Our target was a molybdate transport system regulatory protein from Marinilabiliales, and our binder was a nanobody. The site lay mostly on helices, where hydrophobic side chains sat among lysines and many acidic residues.

Target sequence: MTRPFNVTGSLEIYKGGECFLDTKRIALLKLIKDKGSINSASKELKMSYQQAWHYIKSMNELSPLPVIVKQRGGSNGGGTMVTRYGERIIREFEALVEKHDAFKDQVDESLWLCKF

Starting nanobody: EVQLVESGGGVVQPGRSLRLSCAASGFTIRIFAMHWVRQAPGKGLEWIGNIKASGTTYYNPSLKSLVTISRDDSTNTLYLQMNSLRAEDTAIYYCARSLLGGSYSILRNRPDNSWGKGTLVTVSS

None of the structures or binding outcomes here rests on an experiment; all are predictions. Numbering runs sequentially along each chain, with no antibody scheme.

At the start, the binder's CDR1 lay against the target's Lys30 to Lys35, and Lys52 in CDR2 paired with the target's Glu98. CDR3 laid two leucines along the target's Thr23 to Leu31 and reached its Glu44, Asp101 and Asp105. Each mutant was made from the best design so far, the incumbent, and compared with it.

## Mutant 1: position 99

We began with Leu99Ala in CDR3, which was computed to be unfavorable. The leucine had rested on the target's Ala27 and Leu31, with a backbone hydrogen bond to Lys30. Alanine is probably too short to cover that patch, but the mutant could not be placed reliably, so its contacts are unknown. The starting design stayed.

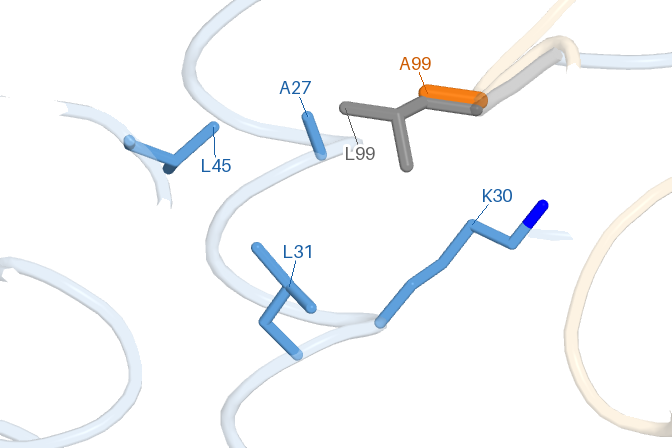
Leu99Ala is shown near target Ala27, Lys30 and Leu31, with the old side chain gray, the new one orange and target residues blue. Only one of the repeated predictions is pictured each time, with dashes for its possible hydrogen bonds; the text counts only contacts that most of the models share.

## Mutant 2: positions 52, 99, 102 and 105

With Lys52Asp in CDR2 and Leu99Gln, Gly102Asn and Ser105His in CDR3, the modelled interaction got weaker, and the set was dropped. Again there was no trustworthy pose. An acid replaced the partner of the target's Glu98, the leucine became polar, and the serine that had hydrogen-bonded to the target's Asp101 was gone. Any of the four mutations could have contributed.

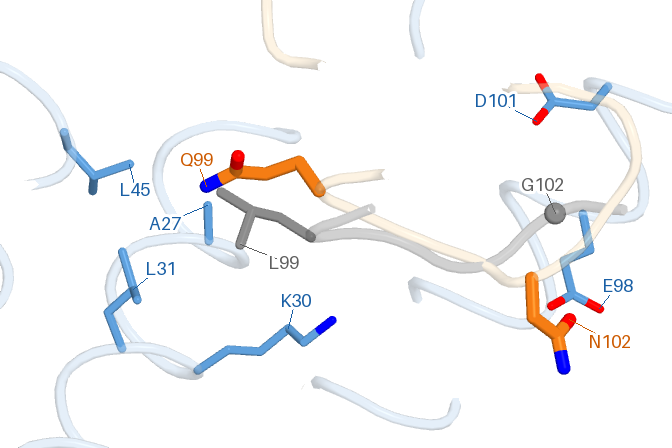
Leu99Gln and Gly102Asn appear with target Ala27, Leu31, Glu98 and Asp101.

## Mutant 3: position 58

Tyr58Asn, in CDR2, left the modelled interaction about the same and was not kept. The tyrosine had only grazed the target's Glu98, and asparagine made no steady contact, so in this pose there was apparently little to lose.

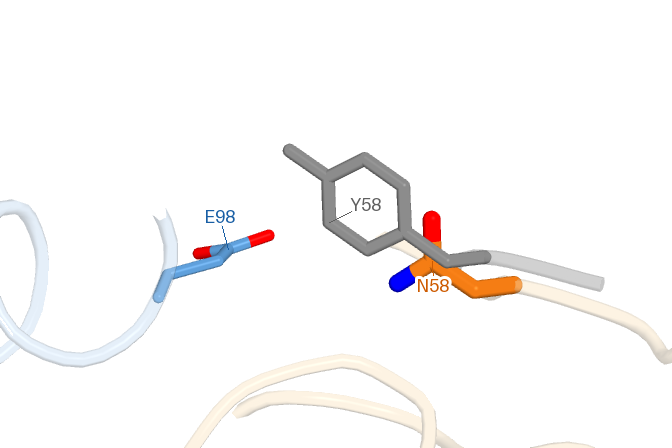
Tyr58Asn is drawn with target Glu98.

## Mutant 4: positions 104 and 108

The CDR3 pair Tyr104Glu and Arg108Ile was computed to be roughly neutral. The arginine's salt bridges to the target's Asp105 and Asp108 disappeared, and the new glutamate sat near that same Asp108. However, the pose shifted and the binder's Lys52 paired with the target's Asp101, perhaps compensating. The incumbent remained.

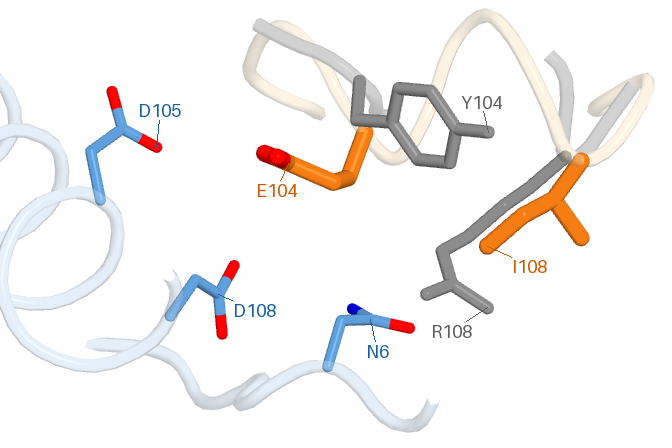
Tyr104Glu and Arg108Ile appear with target Asn6, Asp105 and Asp108, the old binder laid onto the new pose.

## Mutant 5: positions 99 and 104

Leu99Asp with Tyr104Arg made little difference to the prediction, and neither was carried forward. The binder took a different pose, where its Asp99 had no steady partner and its Arg104 formed salt bridges with the target's Asp105 and Glu109. Those charge pairs may have offset the missing leucine.

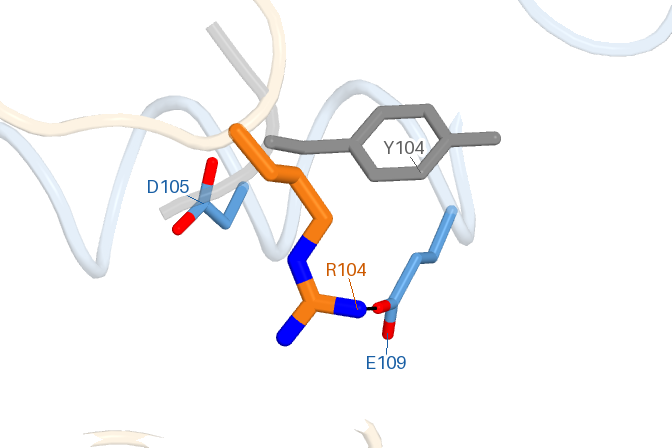
Tyr104Arg is shown with target Asp105 and Glu109, the old binder superimposed on the new pose.

## Mutant 6: position 52

With Lys52Tyr in CDR2, the modelled interaction got stronger, and this became the incumbent. The salt bridge to the target's Glu98 gave way to a ring lying against Glu98 and Asp101 and hydrogen-bonding to the latter. As the pose shifted, the binder's Ser54 also bonded to Glu98, and its Ile31 backbone to the target's Lys30. Packing plus a hydroxyl seemed to suit this acidic surface better than a flexible charge.

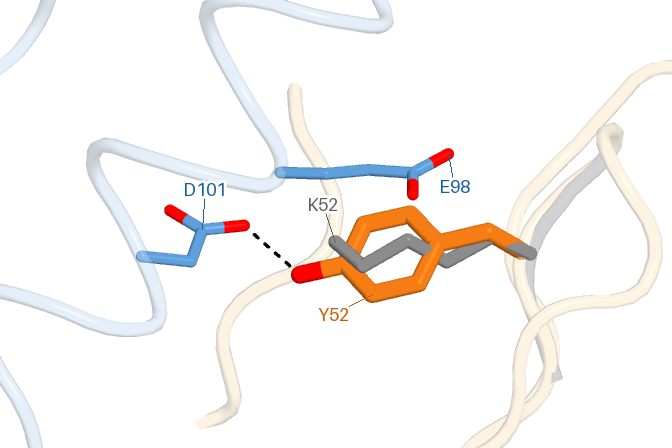
Lys52Tyr appears with target Glu98 and Asp101, the old binder laid onto the new pose.

## Mutant 7: positions 53 and 104

Ala53Ser in CDR2 and Tyr104Arg in CDR3 were together computed to be strongly favorable, and both were kept. Binder residue 53 only brushed the target's Glu94, before and after. Tyr104 had by now no steady contact, whereas arginine formed a salt bridge with the target's Asp105. The pose moved again, bringing the binder's Tyr58 onto the target's Ala102 and into a hydrogen bond with Asp105. The contacts point toward the arginine, though neither mutation was tested alone.

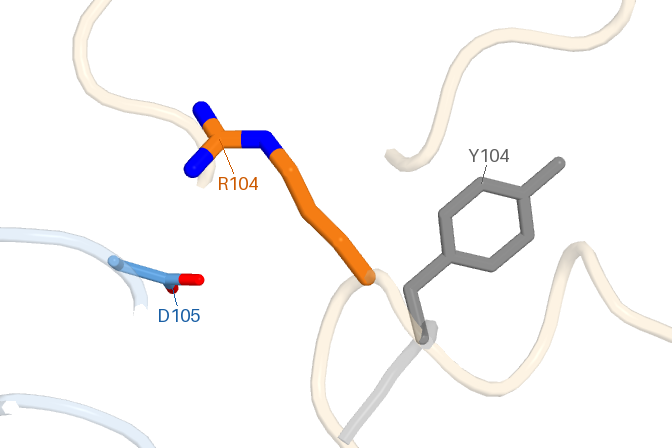
Tyr104Arg is drawn beside target Asp105.

## Mutant 8: position 32

Phe32His, in CDR1, made the modelled interaction much weaker, so phenylalanine stayed. Its ring had packed against the target's Lys30, Leu31 and Asp34, while the smaller, more polar histidine kept only Leu31. The binder's Leu99 and Leu100 also lost their hold on the target's Ala27 and Ile26, respectively, suggesting that Phe32 helped seat CDR3.

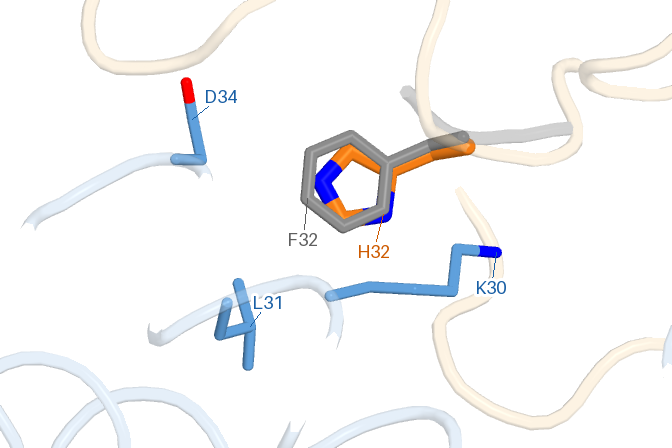
Phe32His is shown with target Lys30, Leu31 and Asp34.

## Mutant 9: positions 26, 32, 52 and 58

Next came Gly26Ser and Phe32Val in CDR1, with Tyr52Leu and Tyr58Phe in CDR2. This mutant was computed to be strongly unfavorable and was discarded. Binder residue 26 stayed at the margin, and valine merely skimmed the target's Lys30 where the ring had packed. Both tyrosine replacements still touched the target but, lacking hydroxyls, lost the hydrogen bonds to its Asp101 and Asp105. We cannot separate these costs.

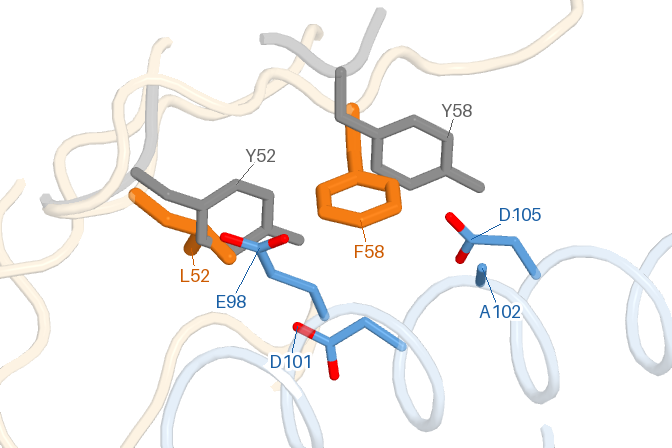
Tyr52Leu and Tyr58Phe appear with target Glu98, Asp101, Ala102 and Asp105.

## Mutant 10: positions 28, 53, 54 and 97

Thr28His, Ser53Gln, Ser54Tyr and Arg97Lys spanned all three loops, and the modelled interaction got far weaker. Lysine preserved the salt bridge to the target's Glu44, and histidine still bonded to its Asp34, though without the backbone hydrogen bond. Glutamine settled on the target's Glu94, while tyrosine exchanged serine's bond to Glu98 for contact with Arg91. The binder's Phe32 and Leu99 lost packing, possibly because a bulkier CDR2 disturbed the fit. None was retained.

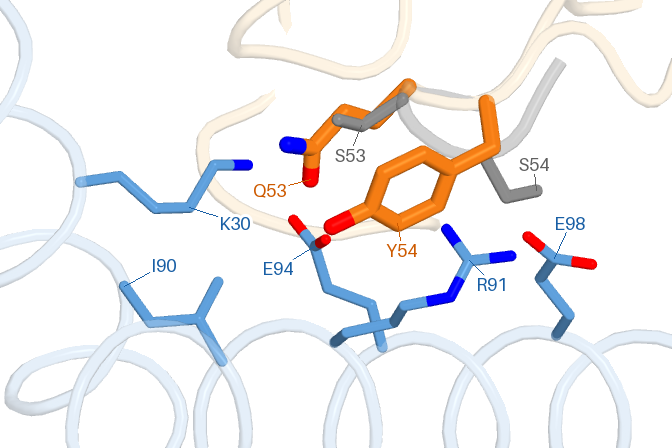
Ser53Gln and Ser54Tyr are shown near target Arg91, Glu94 and Glu98.

## Mutant 11: positions 100 and 108

In CDR3, Leu100Tyr with Arg108Ser was computed to be unfavorable, leaving the incumbent in place. The leucine had nestled among the target's Thr23, Ile26, Phe93, Glu94 and Val97. Tyrosine kept only Thr23, perhaps being too large for that space. The serine gained a hydrogen bond to the target's Thr8, but the binder's Thr28, Phe32 and Tyr58 each lost contacts.

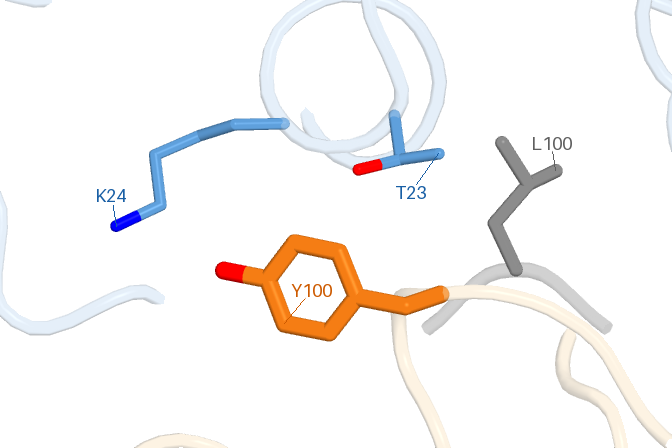
Leu100Tyr appears with target Thr23 and Lys24, the old binder overlaid on the new pose.

## Mutant 12: position 56

The modelled interaction was essentially unchanged by Thr56Ser in CDR2, which was not adopted. Both side chains just grazed the target's Glu98, so the methyl group probably mattered little.

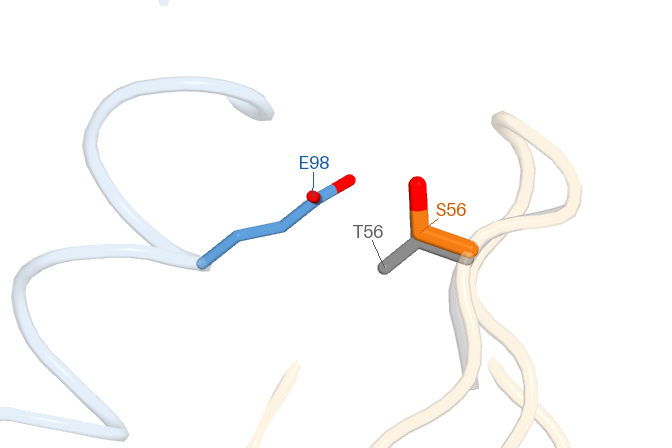
Thr56Ser is drawn near target Glu98.

## Mutant 13: position 52

Tyr52Trp in CDR2 was computed to be highly unfavorable, and tyrosine stayed. The larger ring spread over the target's Glu94, Val97 and Glu98 but lost the hydrogen bond to Asp101. Also gone were the bonds from the binder's Tyr58 to the target's Asp105 and from its Leu99 backbone to Lys30. Extra surface apparently could not replace well-placed hydrogen bonds.

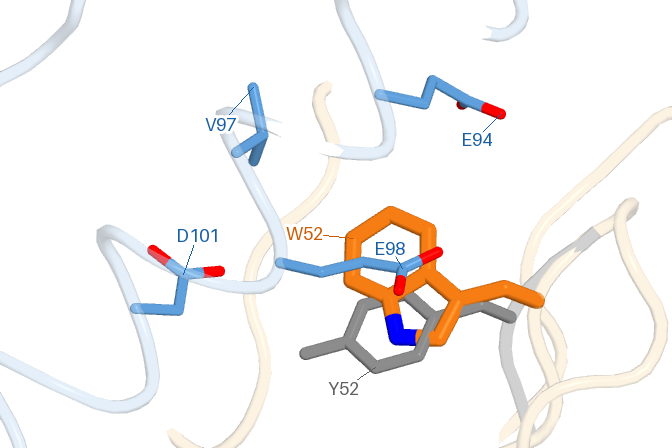
Tyr52Trp is shown with target Glu94, Val97, Glu98 and Asp101.

## Mutant 14: positions 33, 100, 103 and 111

With Ala33Asp in CDR1 and Leu100Val, Ser103Gly and Pro111Gln in CDR3, the modelled interaction got stronger, and all four were kept. Valine fitted against the target's Ile26, Ala27 and Val97. Glycine made a backbone hydrogen bond to its Asp101, perhaps helped by greater flexibility. Binder residue 111 had no steady contact either way, and the new aspartate sat near the target's like-charged Glu94, which does not explain a gain. No single mutation can take the credit.

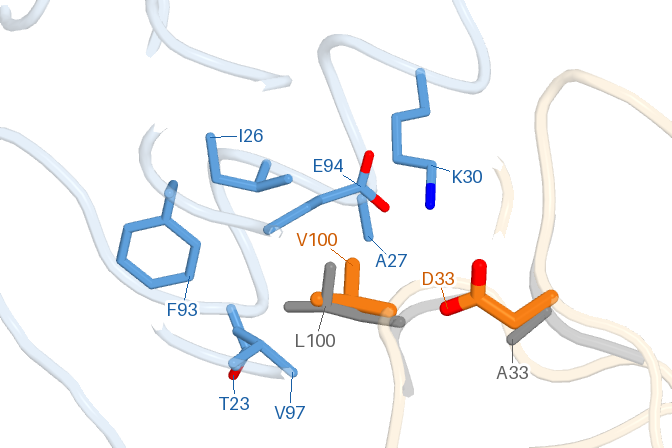
Leu100Val and Ala33Asp appear with target Ile26, Ala27, Glu94 and Val97.

## Mutant 15: position 28

Thr28Lys, in CDR1, was computed to be about neutral, so threonine remained. Both residues hydrogen-bonded to the target's Asp34, and lysine added a salt bridge. The cost of desolvating and ordering a long charged side chain may have cancelled that benefit.

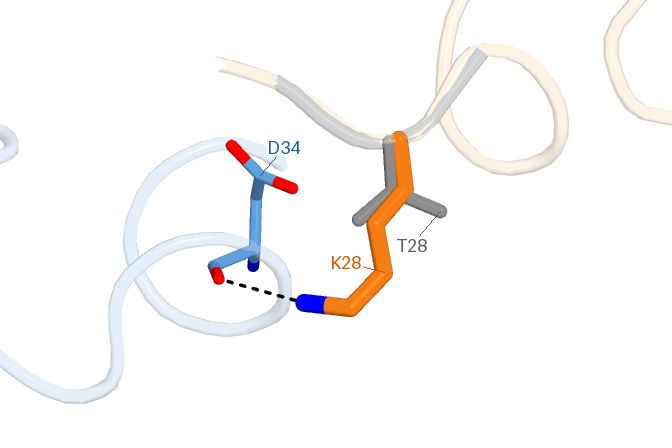
Thr28Lys is drawn beside target Asp34.

## What the predictions favored

The best design overall was mutant 14, with a modelled interaction far stronger than the start's and a confidently predicted interface. It carried Ala33Asp, Lys52Tyr, Ala53Ser, Leu100Val, Ser103Gly, Tyr104Arg and Pro111Gln.

Final sequence: EVQLVESGGGVVQPGRSLRLSCAASGFTIRIFDMHWVRQAPGKGLEWIGNIYSSGTTYYNPSLKSLVTISRDDSTNTLYLQMNSLRAEDTAIYYCARSLVGGGRSILRNRQDNSWGKGTLVTVSS

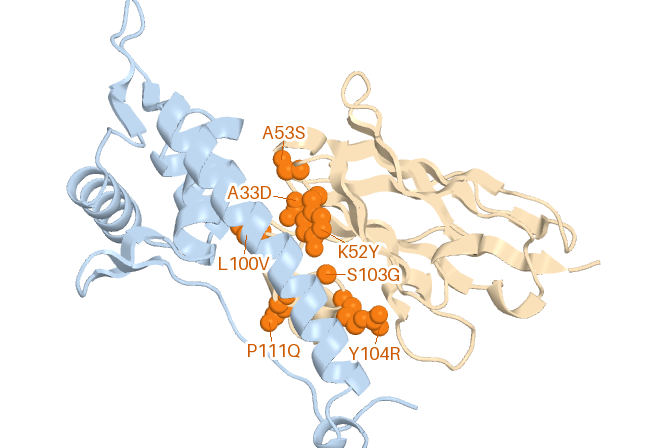
The whole final complex is shown with the target pale blue, the binder pale orange and side chains that differ from the start as orange spheres.

So what did this target want? Around its Ile26, Ala27, Leu31 and Val97, the predictions favored hydrophobic binder residues: phenylalanine at 32, leucine at 99 in this pose, and valine or leucine at 100. Alongside these, the binder's Thr28 bonded to the target's Asp34, and its Arg97 to Glu44.

Along the target's acidic Glu98, Asp101 and Asp105, they favored hydrogen-bond donors from the binder: tyrosines at 52 and 58, a small serine at 54, glycine backbones at 102 and 103, and a positive arginine at 104. Single mutations supported Phe32, Tyr52 and Leu99 most directly; the other preferences were inferred from contacts and combined mutations.

The predictions argued against smaller or more polar residues at binder position 32, against losing the tyrosine hydroxyls, and against extra bulk at 52 and probably at 54 and 100. An added salt bridge did not by itself guarantee a better predicted fit.